A tyrosine, its ring and hydroxyl carried on a β-strand, stood out at the site targeted here, flanked by aliphatic side chains and an arginine. It belonged to a PLD phosphodiesterase domain-containing protein from an Omnitrophica bacterium, possibly represented by just one domain. All the structures and outcomes below were predicted by computer, and none was measured.

Target sequence: MALTKNRLPVGDWLTGAIKPNQVNVGTTPTPLPTTALNHRRSIIVYNNGSNTVYLGDANVTVGNGLPMPPGGSYSFKLDVGVVLYGVVASGTEDVRILEGS

Starting binder, a 94-residue minibinder: SEWEELKEFIKEFLEGAKKNDEGFKQLVEPIVDIMFDTFEVLLEKHGVDDDEYKEKFEDLVEELKSINITKDNVEEIMELFKEMIDIMEEVVNQ

The predicted pose of the binder on its target:
């Protein structure tokens, strides 16, 4: 059974980590999270605040973003090179994040 | 430890989601997916050939699927997540 000692080459593309994060999303596009998990394959975002957070890219606005109401969440299969942003109409909202690699 | 911090984060995550049953369920299911996907990578990276770890983890996923995922079951769901995280930690420490 020594033939099973060799591992599949997963280190370049898969790292097997789960990373939690929290970001206060404001009125300018705010990256979710500030620093992405290396080799991220998936992300969960959750609006723990009291007002809608709008999701998109670096140019997101409250007029063009995907609305995530309070208590709402989205799950995406996003490589680390794709940066998700949030924005709010006023103040800040508490966004919780879980990334998987 | 990072594993204990992850447990505490997920507990806070679920407690925040208790605002309604639909939102709670929408959050729990992707978390299970992330844990299962991560577990499979960890088995491969650490050369774990022992099916017992995989069977234990899969039994926990099946147990979670068999319960009614609601905000009233947070403690049970969290205990299942803690056990999943403990198995991942054991695999990493092989």
């Amino acid at each position: 059974m020594a033939l099973t000692k060799n591992r599949l080459p997963v280190g370049d593309w898969l790292t097997g980590a789960i990373k939690p994060n929290q970001v206060n999303v404001g009125t300018t596009p705010t990256p979710l999270p500030t620093t992405a998990l290396n080799h991220r394959r998936s992300i969960i975002v959750y609006n723990n605040g009291s007002n809608t957070v709008y999701l998109g890219d670096a140019n997101v606005t409250v007029g063009n973003g995907l609305p995530m109401p309070p208590g709402g969440s989205y799950s995406f299969k996003l490589d680390v090179g794709v940066v998700l942003y949030g924005v709010v109409a006023s103040g800040t909202e508490d966004v919780r994040i879980l990334e998987g690699s | 430890s990072e594993w204990e911090e992850l447990k505490e984060f997920i507990k806070e995550f679920l407690e925040g989601a208790k605002k309604n049953d639909e939102g709670f369920k929408q959050l729990v299911e992707p978390i299970v997916d992330i844990m299962f996907d991560t577990f499979e990578v960890l088995l491969e990276k650490h050369g774990v050939d022992d099916d017992e770890y995989k069977e234990k983890f899969e039994d926990l996923v099946e147990e979670l699927k068999s319960i009614n995922i609601t905000k009233d079951n947070v403690e049970e769901i969290m205990e299942l997540f803690k056990e999943m995280i403990d198995i991942m930690e054991e695999v990493v420490n092989q």

The binder met the target mainly through two helices. The first ran past the target's Ile18, Pro20, Leu98, Arg96 and that tyrosine, Tyr46. The second crossed the target's Ser75, Ile44 and Ile18 and ended near Leu14 and Thr15. Each mutant was built from, and compared with, the best design so far, called the reference. Changes always refer to binder residues.

The first mutant combined Leu42→Met, Val48→His, Asp49→Glu and Met88→Leu. Leu42 had rested on the target's Gly16 and Met88 on its Ile18, while Val48 grazed Arg7 and Asp49 had no regular partner. Predicted binding with these changes worsened sharply. The binder could no longer be placed reliably, leaving no contacts to show which change was responsible.

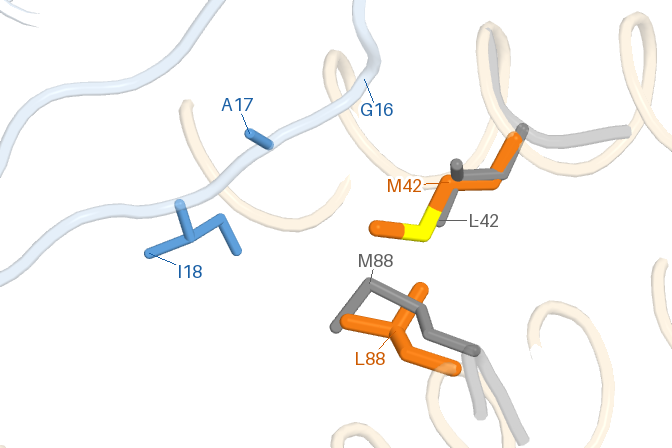
Leu42→Met and Met88→Leu near the target's Gly16, Ala17 and Ile18, with old side chains gray, new ones orange and target residues blue. Each close-up shows one of several predicted models, with close polar atoms joined by dashes; the text goes by what most predictions agree on, which may be fewer bonds.

Glu44→Asp shortened an acidic side chain that only brushed the target's Arg7 and Val10. Following this change, the modeled complex showed essentially unchanged binding. The aspartate found no lasting partner, suggesting that those glancing contacts had mattered little. The reference was kept.

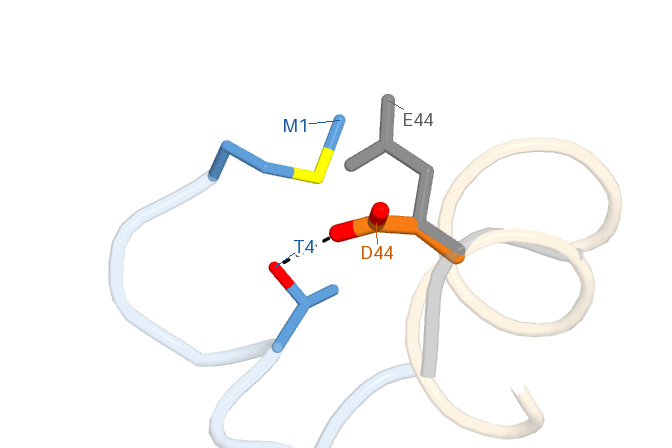
Glu44→Asp near the target's Met1 and Thr4, with the old binder superimposed on the new pose.

Lys45→Met removed an amine at the end of the second helix that hydrogen-bonded to the backbone of the target's Thr15. When it was modeled, the complex was destabilized. Methionine made no persistent contact, and the binder's Thr38, Val41 and Leu42 all lost the target's Gly16. This end of the helix may have loosened once the bond was gone with nothing in its place.

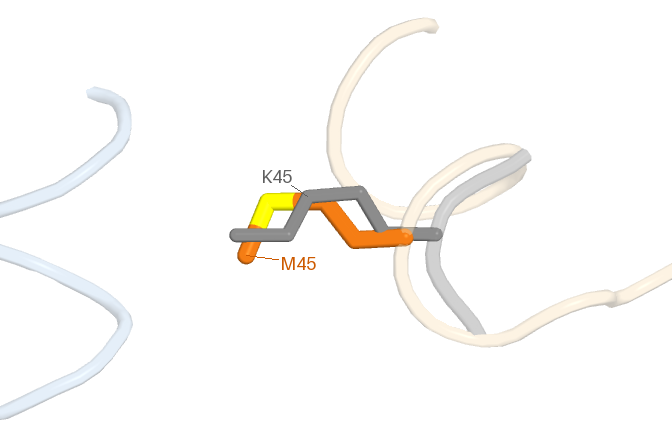
Lys45→Met, with the old binder superimposed on the new pose and no target residue close enough to draw.

Gly16→Tyr, Ala17→Trp, Gln26→Leu and Lys45→Asp came together. The binder's Gly16 and Ala17 had both hydrogen-bonded through their backbones to the target's Tyr46, with the alanine also touching it. Gln26 had skimmed the target's Ser73, and Lys45 had bonded to Thr15. Predicted binding worsened greatly, and no dependable arrangement emerged. Large rings could have crowded a close backbone approach to Tyr46, though the other changes may share the blame.

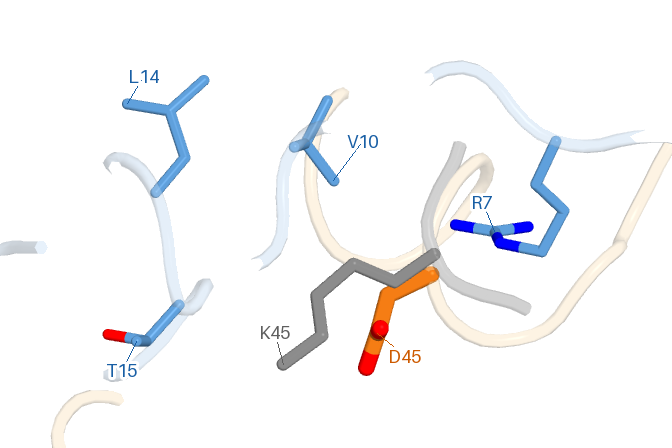
Lys45→Asp near the target's Arg7, Val10, Leu14 and Thr15, with the mutant superimposed on the earlier pose.

Phe9→Ile replaced a first-helix ring that spanned the target's Pro20, Asn21, Ile97 and Leu98. Following this change, the complex showed impaired predicted binding. Isoleucine reached only Pro20 and the binder shifted: its Glu2 and Trp3 met the target's Leu14, while its second helix left the target's Gly16. A short, branched side chain probably suited this broad patch less well than a ring.

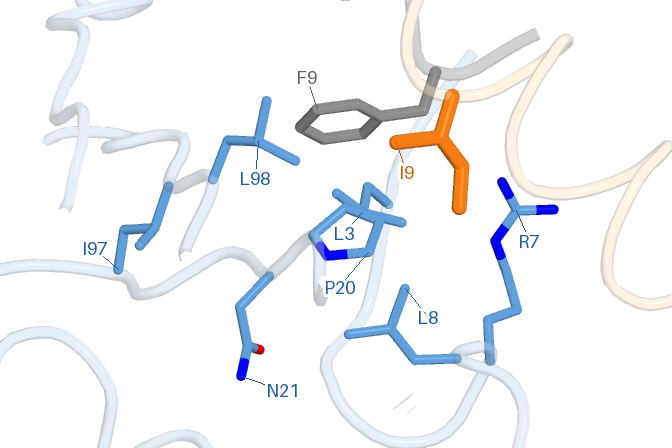
Phe9→Ile among the target's Pro20, Asn21, Ile97 and Leu98.

Pro30→Ala altered a second-helix residue lying against the target's Ile44 and Ser75. When it was modeled, the complex was destabilized. Alanine kept Ile44 but lost Ser75, and the binder again slid off the target's Gly16, despite a new hydrogen bond from Thr38 to the target's Ala17 backbone. Alanine usually favors helices, but here it may have been too small to cover the surface.

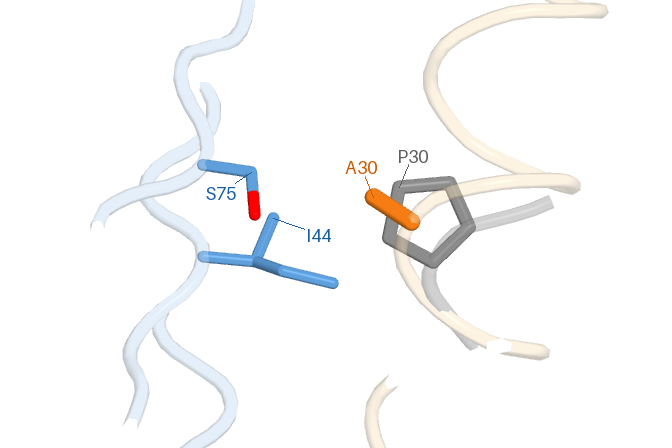
Pro30→Ala beside the target's Ile44 and Ser75.

Another mutant carried Phe13→His, Lys19→Thr, Glu44→Arg and Asp49→Glu. Phe13 had touched the target's Ile44, Tyr46 and Arg96, and Lys19 had hydrogen-bonded to its Gly49 backbone; the two acids made little or no contact. Predicted binding with this set worsened. His13 kept Tyr46 and Arg96, Thr19 met Gly71, and positions 44 and 49 stayed peripheral. The binder's Gly16 and Ala17 lost their bonds to Tyr46, a plausible cost that could not be traced to one change.

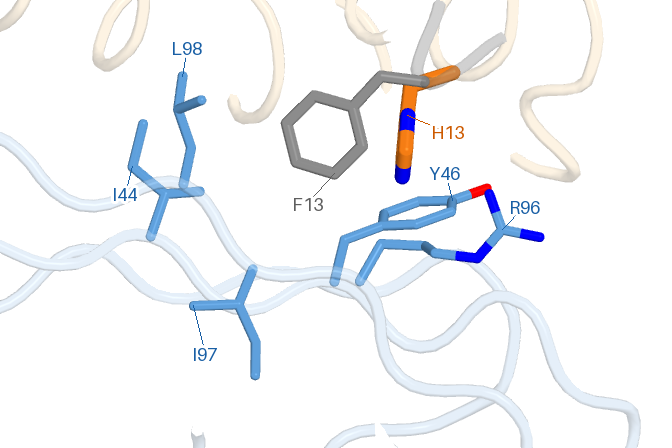
Phe13→His among the target's Ile44, Tyr46, Arg96, Ile97 and Leu98.

Ile34→Met changed a residue midway along the second helix that sat on the target's Ile18 and Ile44. Following this change, the complex showed improved predicted binding. Methionine retained both partners and extended to the target's Ser42, Ile43, Leu98, Glu99 and Gly100, although the binder's Met88 lost Ile18. Its long, flexible, nonpolar chain apparently settled between the strands where branched isoleucine could not reach. This mutant became the reference.

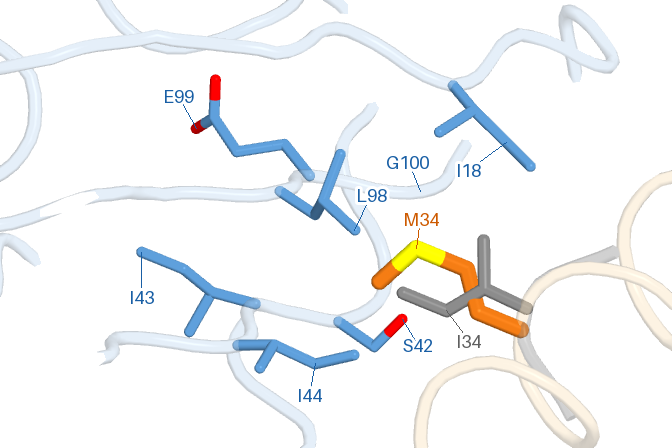
Ile34→Met among the target's Ile18, Ser42, Ile43, Ile44, Leu98, Glu99 and Gly100.

Met34→Arg put a long, charged side chain into that same spot among the target's Ile18, Ile44 and Leu98. When it was modeled, the complex was severely destabilized, with no trustworthy placement. Burying a charge among these nonpolar groups would probably cost more than length could repay.

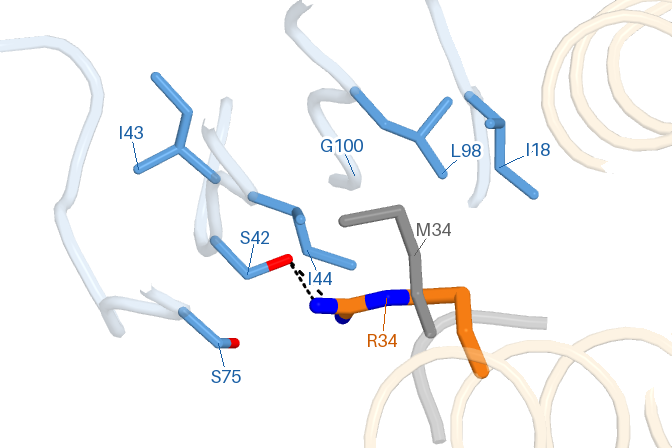
Met34→Arg near the target's Ile18, Ser42, Ile44, Leu98 and Gly100.

Phe9→Tyr, Lys19→Val, Leu42→Phe and Lys54→Gln were tried together. Phe9 had covered the target's Pro20, Asn21 and Arg96 through Leu98, Lys19 had brushed Asn48 and Gly49, and Leu42 had touched the target's Gly16. Lys54 had no partner. Predicted binding roughly held, and the reference stayed. In a shifted pose, Tyr9 kept only Pro20, Phe42 and Gln54 were unengaged, and the binder's Gly16 lost its bond to Tyr46. However, Val19 met the target's Tyr46 and Gly71, and the backbone of the binder's Lys18 bonded to Tyr46, so gains may have offset losses.

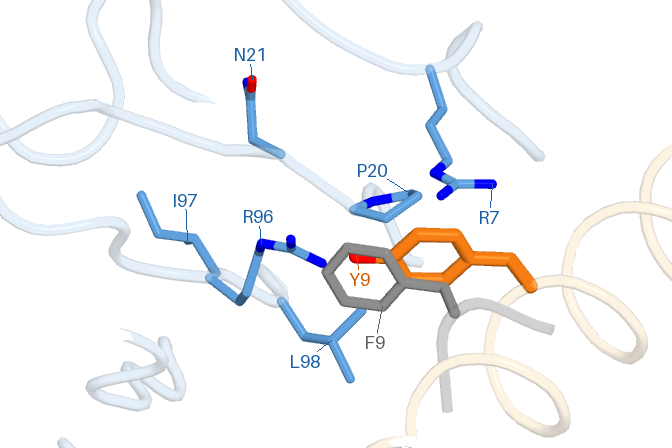
Phe9→Tyr near the target's Pro20, Asn21, Arg96, Ile97 and Leu98.

Leu6→Phe, Leu27→Met, Glu44→Asp and Lys54→Tyr formed the next mutant. Leu6 had contacted the target's Ile18 and Leu27 its Tyr46; the others had no consistent partner. Following these changes, the complex showed impaired predicted binding. Phe6 added the target's Leu98, and Met27 added Ile44 and Ser73, but the binder's Phe9 lost Asn21 and its Phe13 lost Arg96 and Leu98. The new side chains may have gained ground at their neighbors' expense.

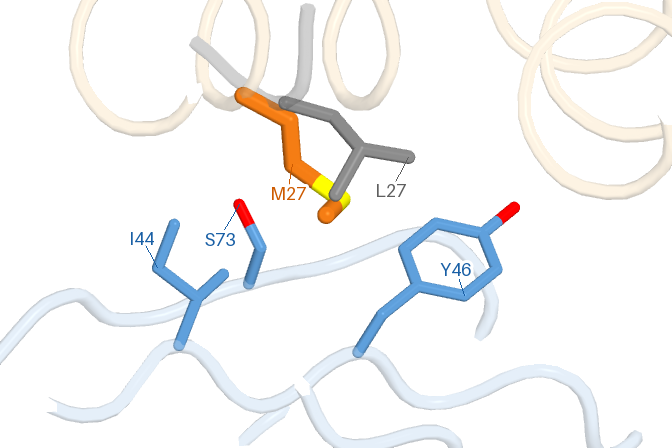
Leu27→Met beside the target's Ile44, Tyr46 and Ser73.

Met34→His placed a ring where methionine had reached between the target's Ile18, Ile44 and Leu98. When it was modeled, the complex was strongly destabilized, and the binder's position became uncertain. Histidine is shorter, stiffer and more polar, so it probably matched neither the shape nor the chemistry of this spot.

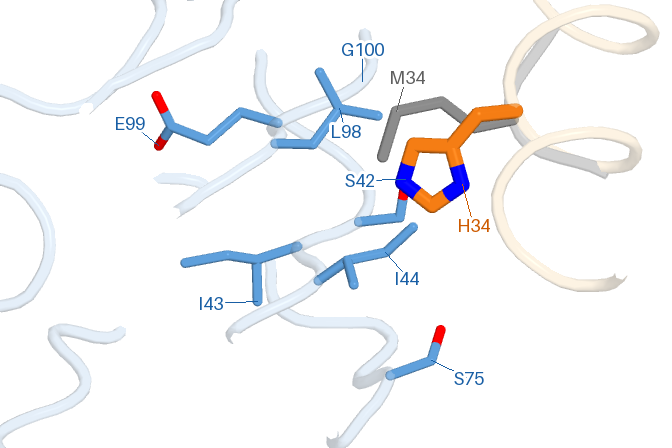
Met34→His near the target's Ser42, Ile44, Leu98, Glu99 and Gly100.

Leu6→Arg, Leu27→Tyr, Glu44→Val and Lys45→Arg were then combined. The leucines had touched the target's Ile18 and Tyr46 respectively, Lys45 had bonded to its Thr15, and Glu44 was free. Predicted binding worsened markedly. Yet Arg6, Tyr27 and Arg45 formed hydrogen bonds to the target's backbone at Ile18, Gly71 and Leu14, and Val44 grazed Leu8. The pose moved, separating the binder's Phe13 from Arg96 and loosening its Ala17 from Tyr46. The new bonds apparently could not compensate, and no single change could be blamed.

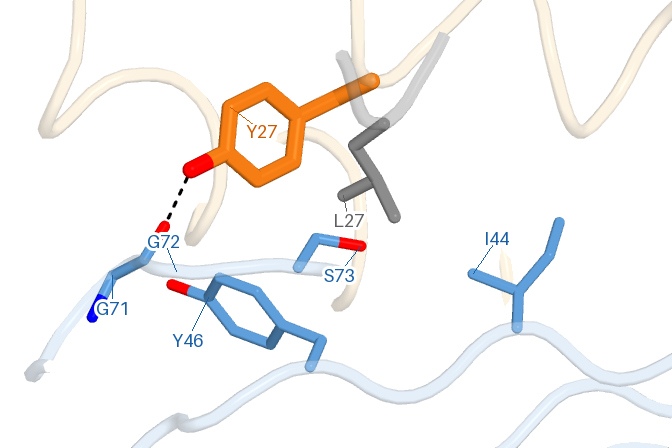
Leu27→Tyr near the target's Ile44, Tyr46, Gly71, Gly72 and Ser73.

Phe13→Asp swapped a ring for a small acid at a position touching the target's Tyr46, Arg96, Ile97 and Leu98. Following this change, the complex showed greatly improved predicted binding. Aspartate stayed against Tyr46 and formed a salt bridge with Arg96, while the binder's Gln26 gained a hydrogen bond to the target's Ser73 backbone. Charge pairing probably helped, and shedding the ring may also have let the helices seat better. This became the reference.

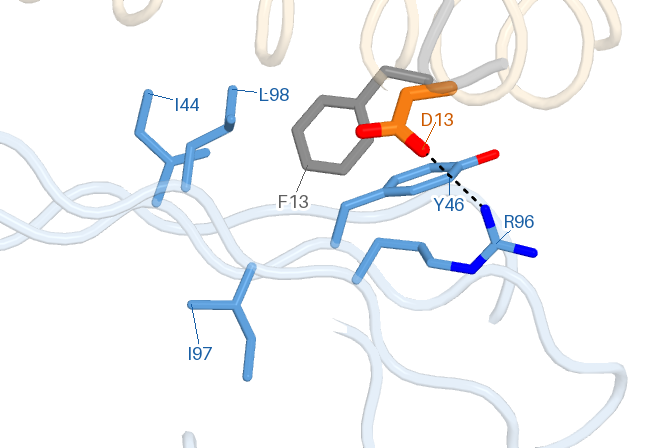
Phe13→Asp among the target's Ile44, Tyr46, Arg96, Ile97 and Leu98.

Met35→Ile altered a second-helix residue at the fringe of the target's Ile18. When it was modeled, the complex was largely unaffected, and the change was not kept. Isoleucine made the same faint contact, so shape seemed to matter little here.

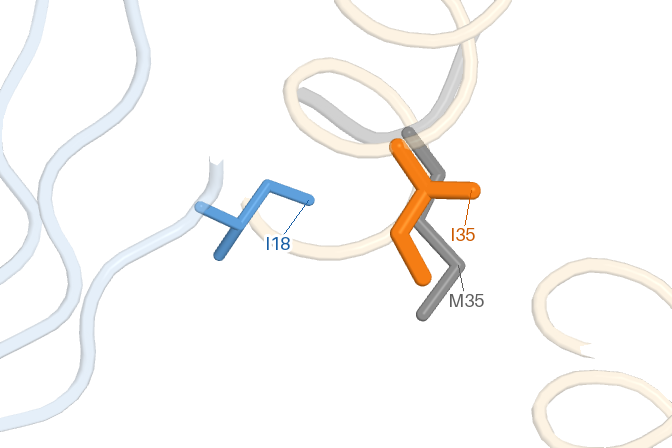
Met35→Ile beside the target's Ile18.

Asp13→Met, Gly23→Asn, Pro30→Gln and Lys45→Val came as a set. Asp13 had paired with the target's Arg96, Gly23 had skimmed Gly71, Pro30 had touched Ile44 and Ser75, and Lys45 had bonded to Thr15. Predicted binding improved, making this the reference. Met13 gave up the salt bridge but lay against the target's Tyr46, Arg96 and Leu98. Asn23 hydrogen-bonded to the Gly71 backbone, and Gln30 bonded to Ser73 while covering Ile44, Tyr74 and Ser75. Val45 rested on Leu14 and Thr15, and the binder's Met88 regained Ile18. Amides suit such a polar strand edge, and valine's contacts may have replaced lysine's bond, but no change could be credited alone.

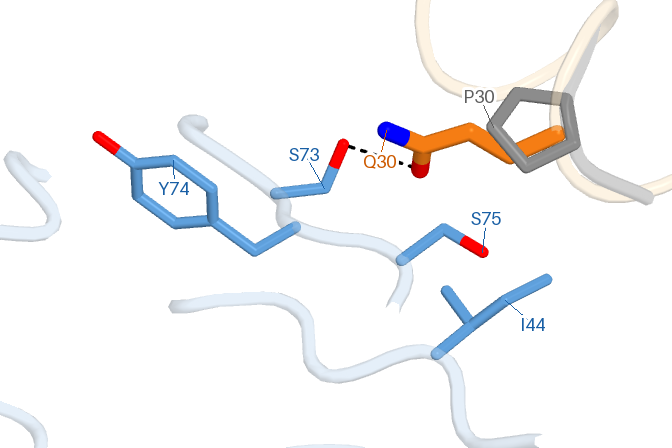
Pro30→Gln against the target's Ile44, Ser73, Tyr74 and Ser75.

Leu42→Val shortened a side chain lying over the target's Gly16. Following this change, the complex showed about the same predicted binding, and leucine was retained. Valine still reached the glycine, suggesting that either aliphatic residue could cover this flat spot.

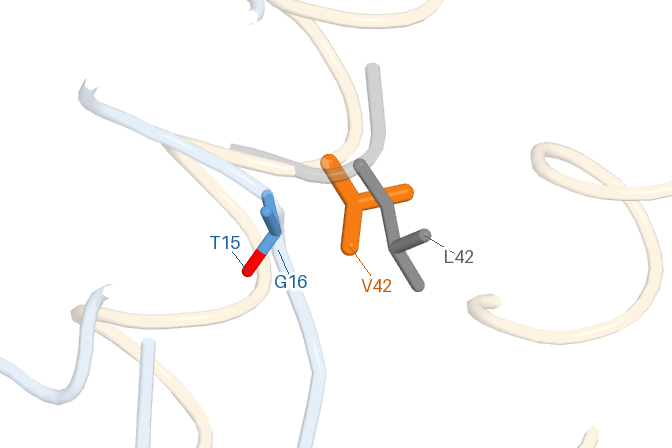
Leu42→Val near the target's Thr15 and Gly16.

Val45→Pro replaced the residue resting on the target's Leu14 and Thr15. When it was modeled, the complex was essentially unaffected, so valine stayed. Proline made no sustained contact, and Leu42 lost the target's Gly16. Similar losses had accompanied a poorer prediction for Lys45→Met, and the contacts did not explain the difference.

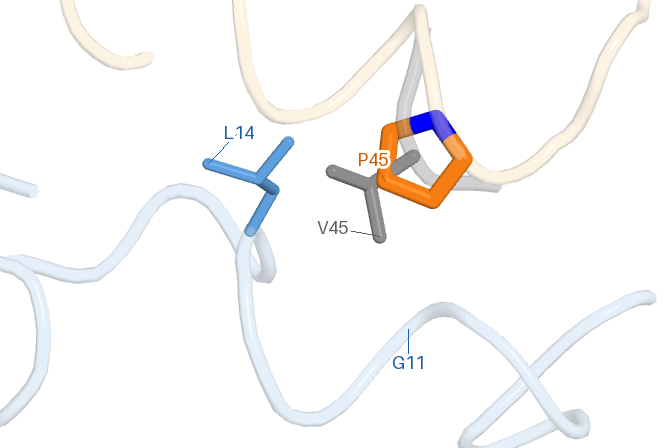
Val45→Pro near the target's Gly11 and Leu14, with the old binder superimposed on the new pose.

Met35→Ile was tried again in the newer reference, where methionine still only grazed the target's Ile18. Predicted binding held, and the change was set aside. Isoleucine remained marginal, and the binder's Met88 lost Ile18 at no evident cost.

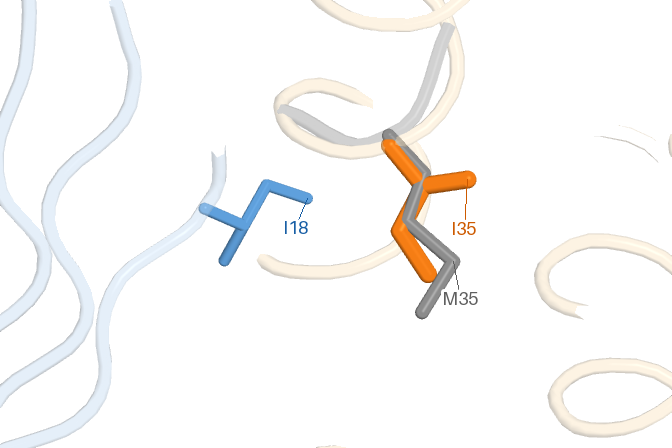
Met35→Ile next to the target's Ile18.

The best design overall therefore carried Phe13→Met, Gly23→Asn, Pro30→Gln, Ile34→Met and Lys45→Val. It was predicted to bind far better than the start, with a confidently modeled interface in which the binder's Glu12 formed a salt bridge to the target's Arg96.

Final sequence: SEWEELKEFIKEMLEGAKKNDENFKQLVEQIVDMMFDTFEVLLEVHGVDDDEYKEKFEDLVEELKSINITKDNVEEIMELFKEMIDIMEEVVNQ

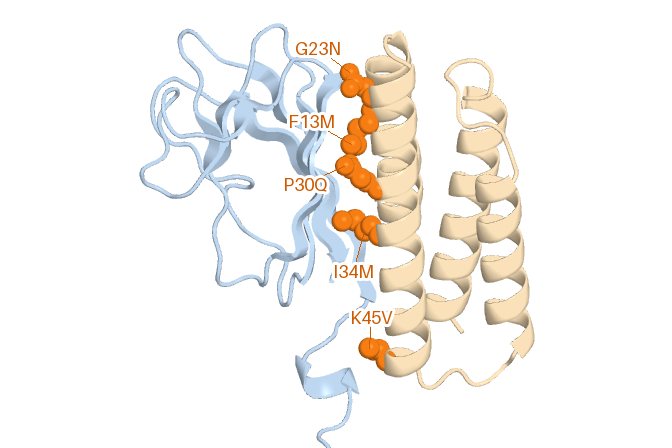
The whole final complex, with the target pale blue, the binder pale orange and side chains that differ from the start as orange spheres.

For this target, the predictions favored a flexible, nonpolar methionine at binder position 34, reaching among the target's Ile18, Ile44 and Leu98. Position 13, facing Tyr46 and Arg96, did best without a ring: aspartate helped by itself, and methionine served alongside other changes. Phenylalanine at 9 covered the patch around the target's Pro20. The best design also kept small residues at 16 and 17, their backbones bonded to Tyr46, and leucines at 6 and 27, although these positions were varied only in groups. Amides at 23 and 30 engaged the target's Gly71 and Ser73, with the same caveat. Binder positions 35, 42 and 44 tolerated conservative swaps, while the needs of 45 seemed to depend on the rest of the design.

The predictions argued against arginine or histidine at 34, isoleucine at 9, alanine at 30 and, in the starting design, methionine at 45. They also cautioned against bulk at 16 and 17, and against new contacts bought by disturbing the binder's hold on the target's Tyr46 and Arg96.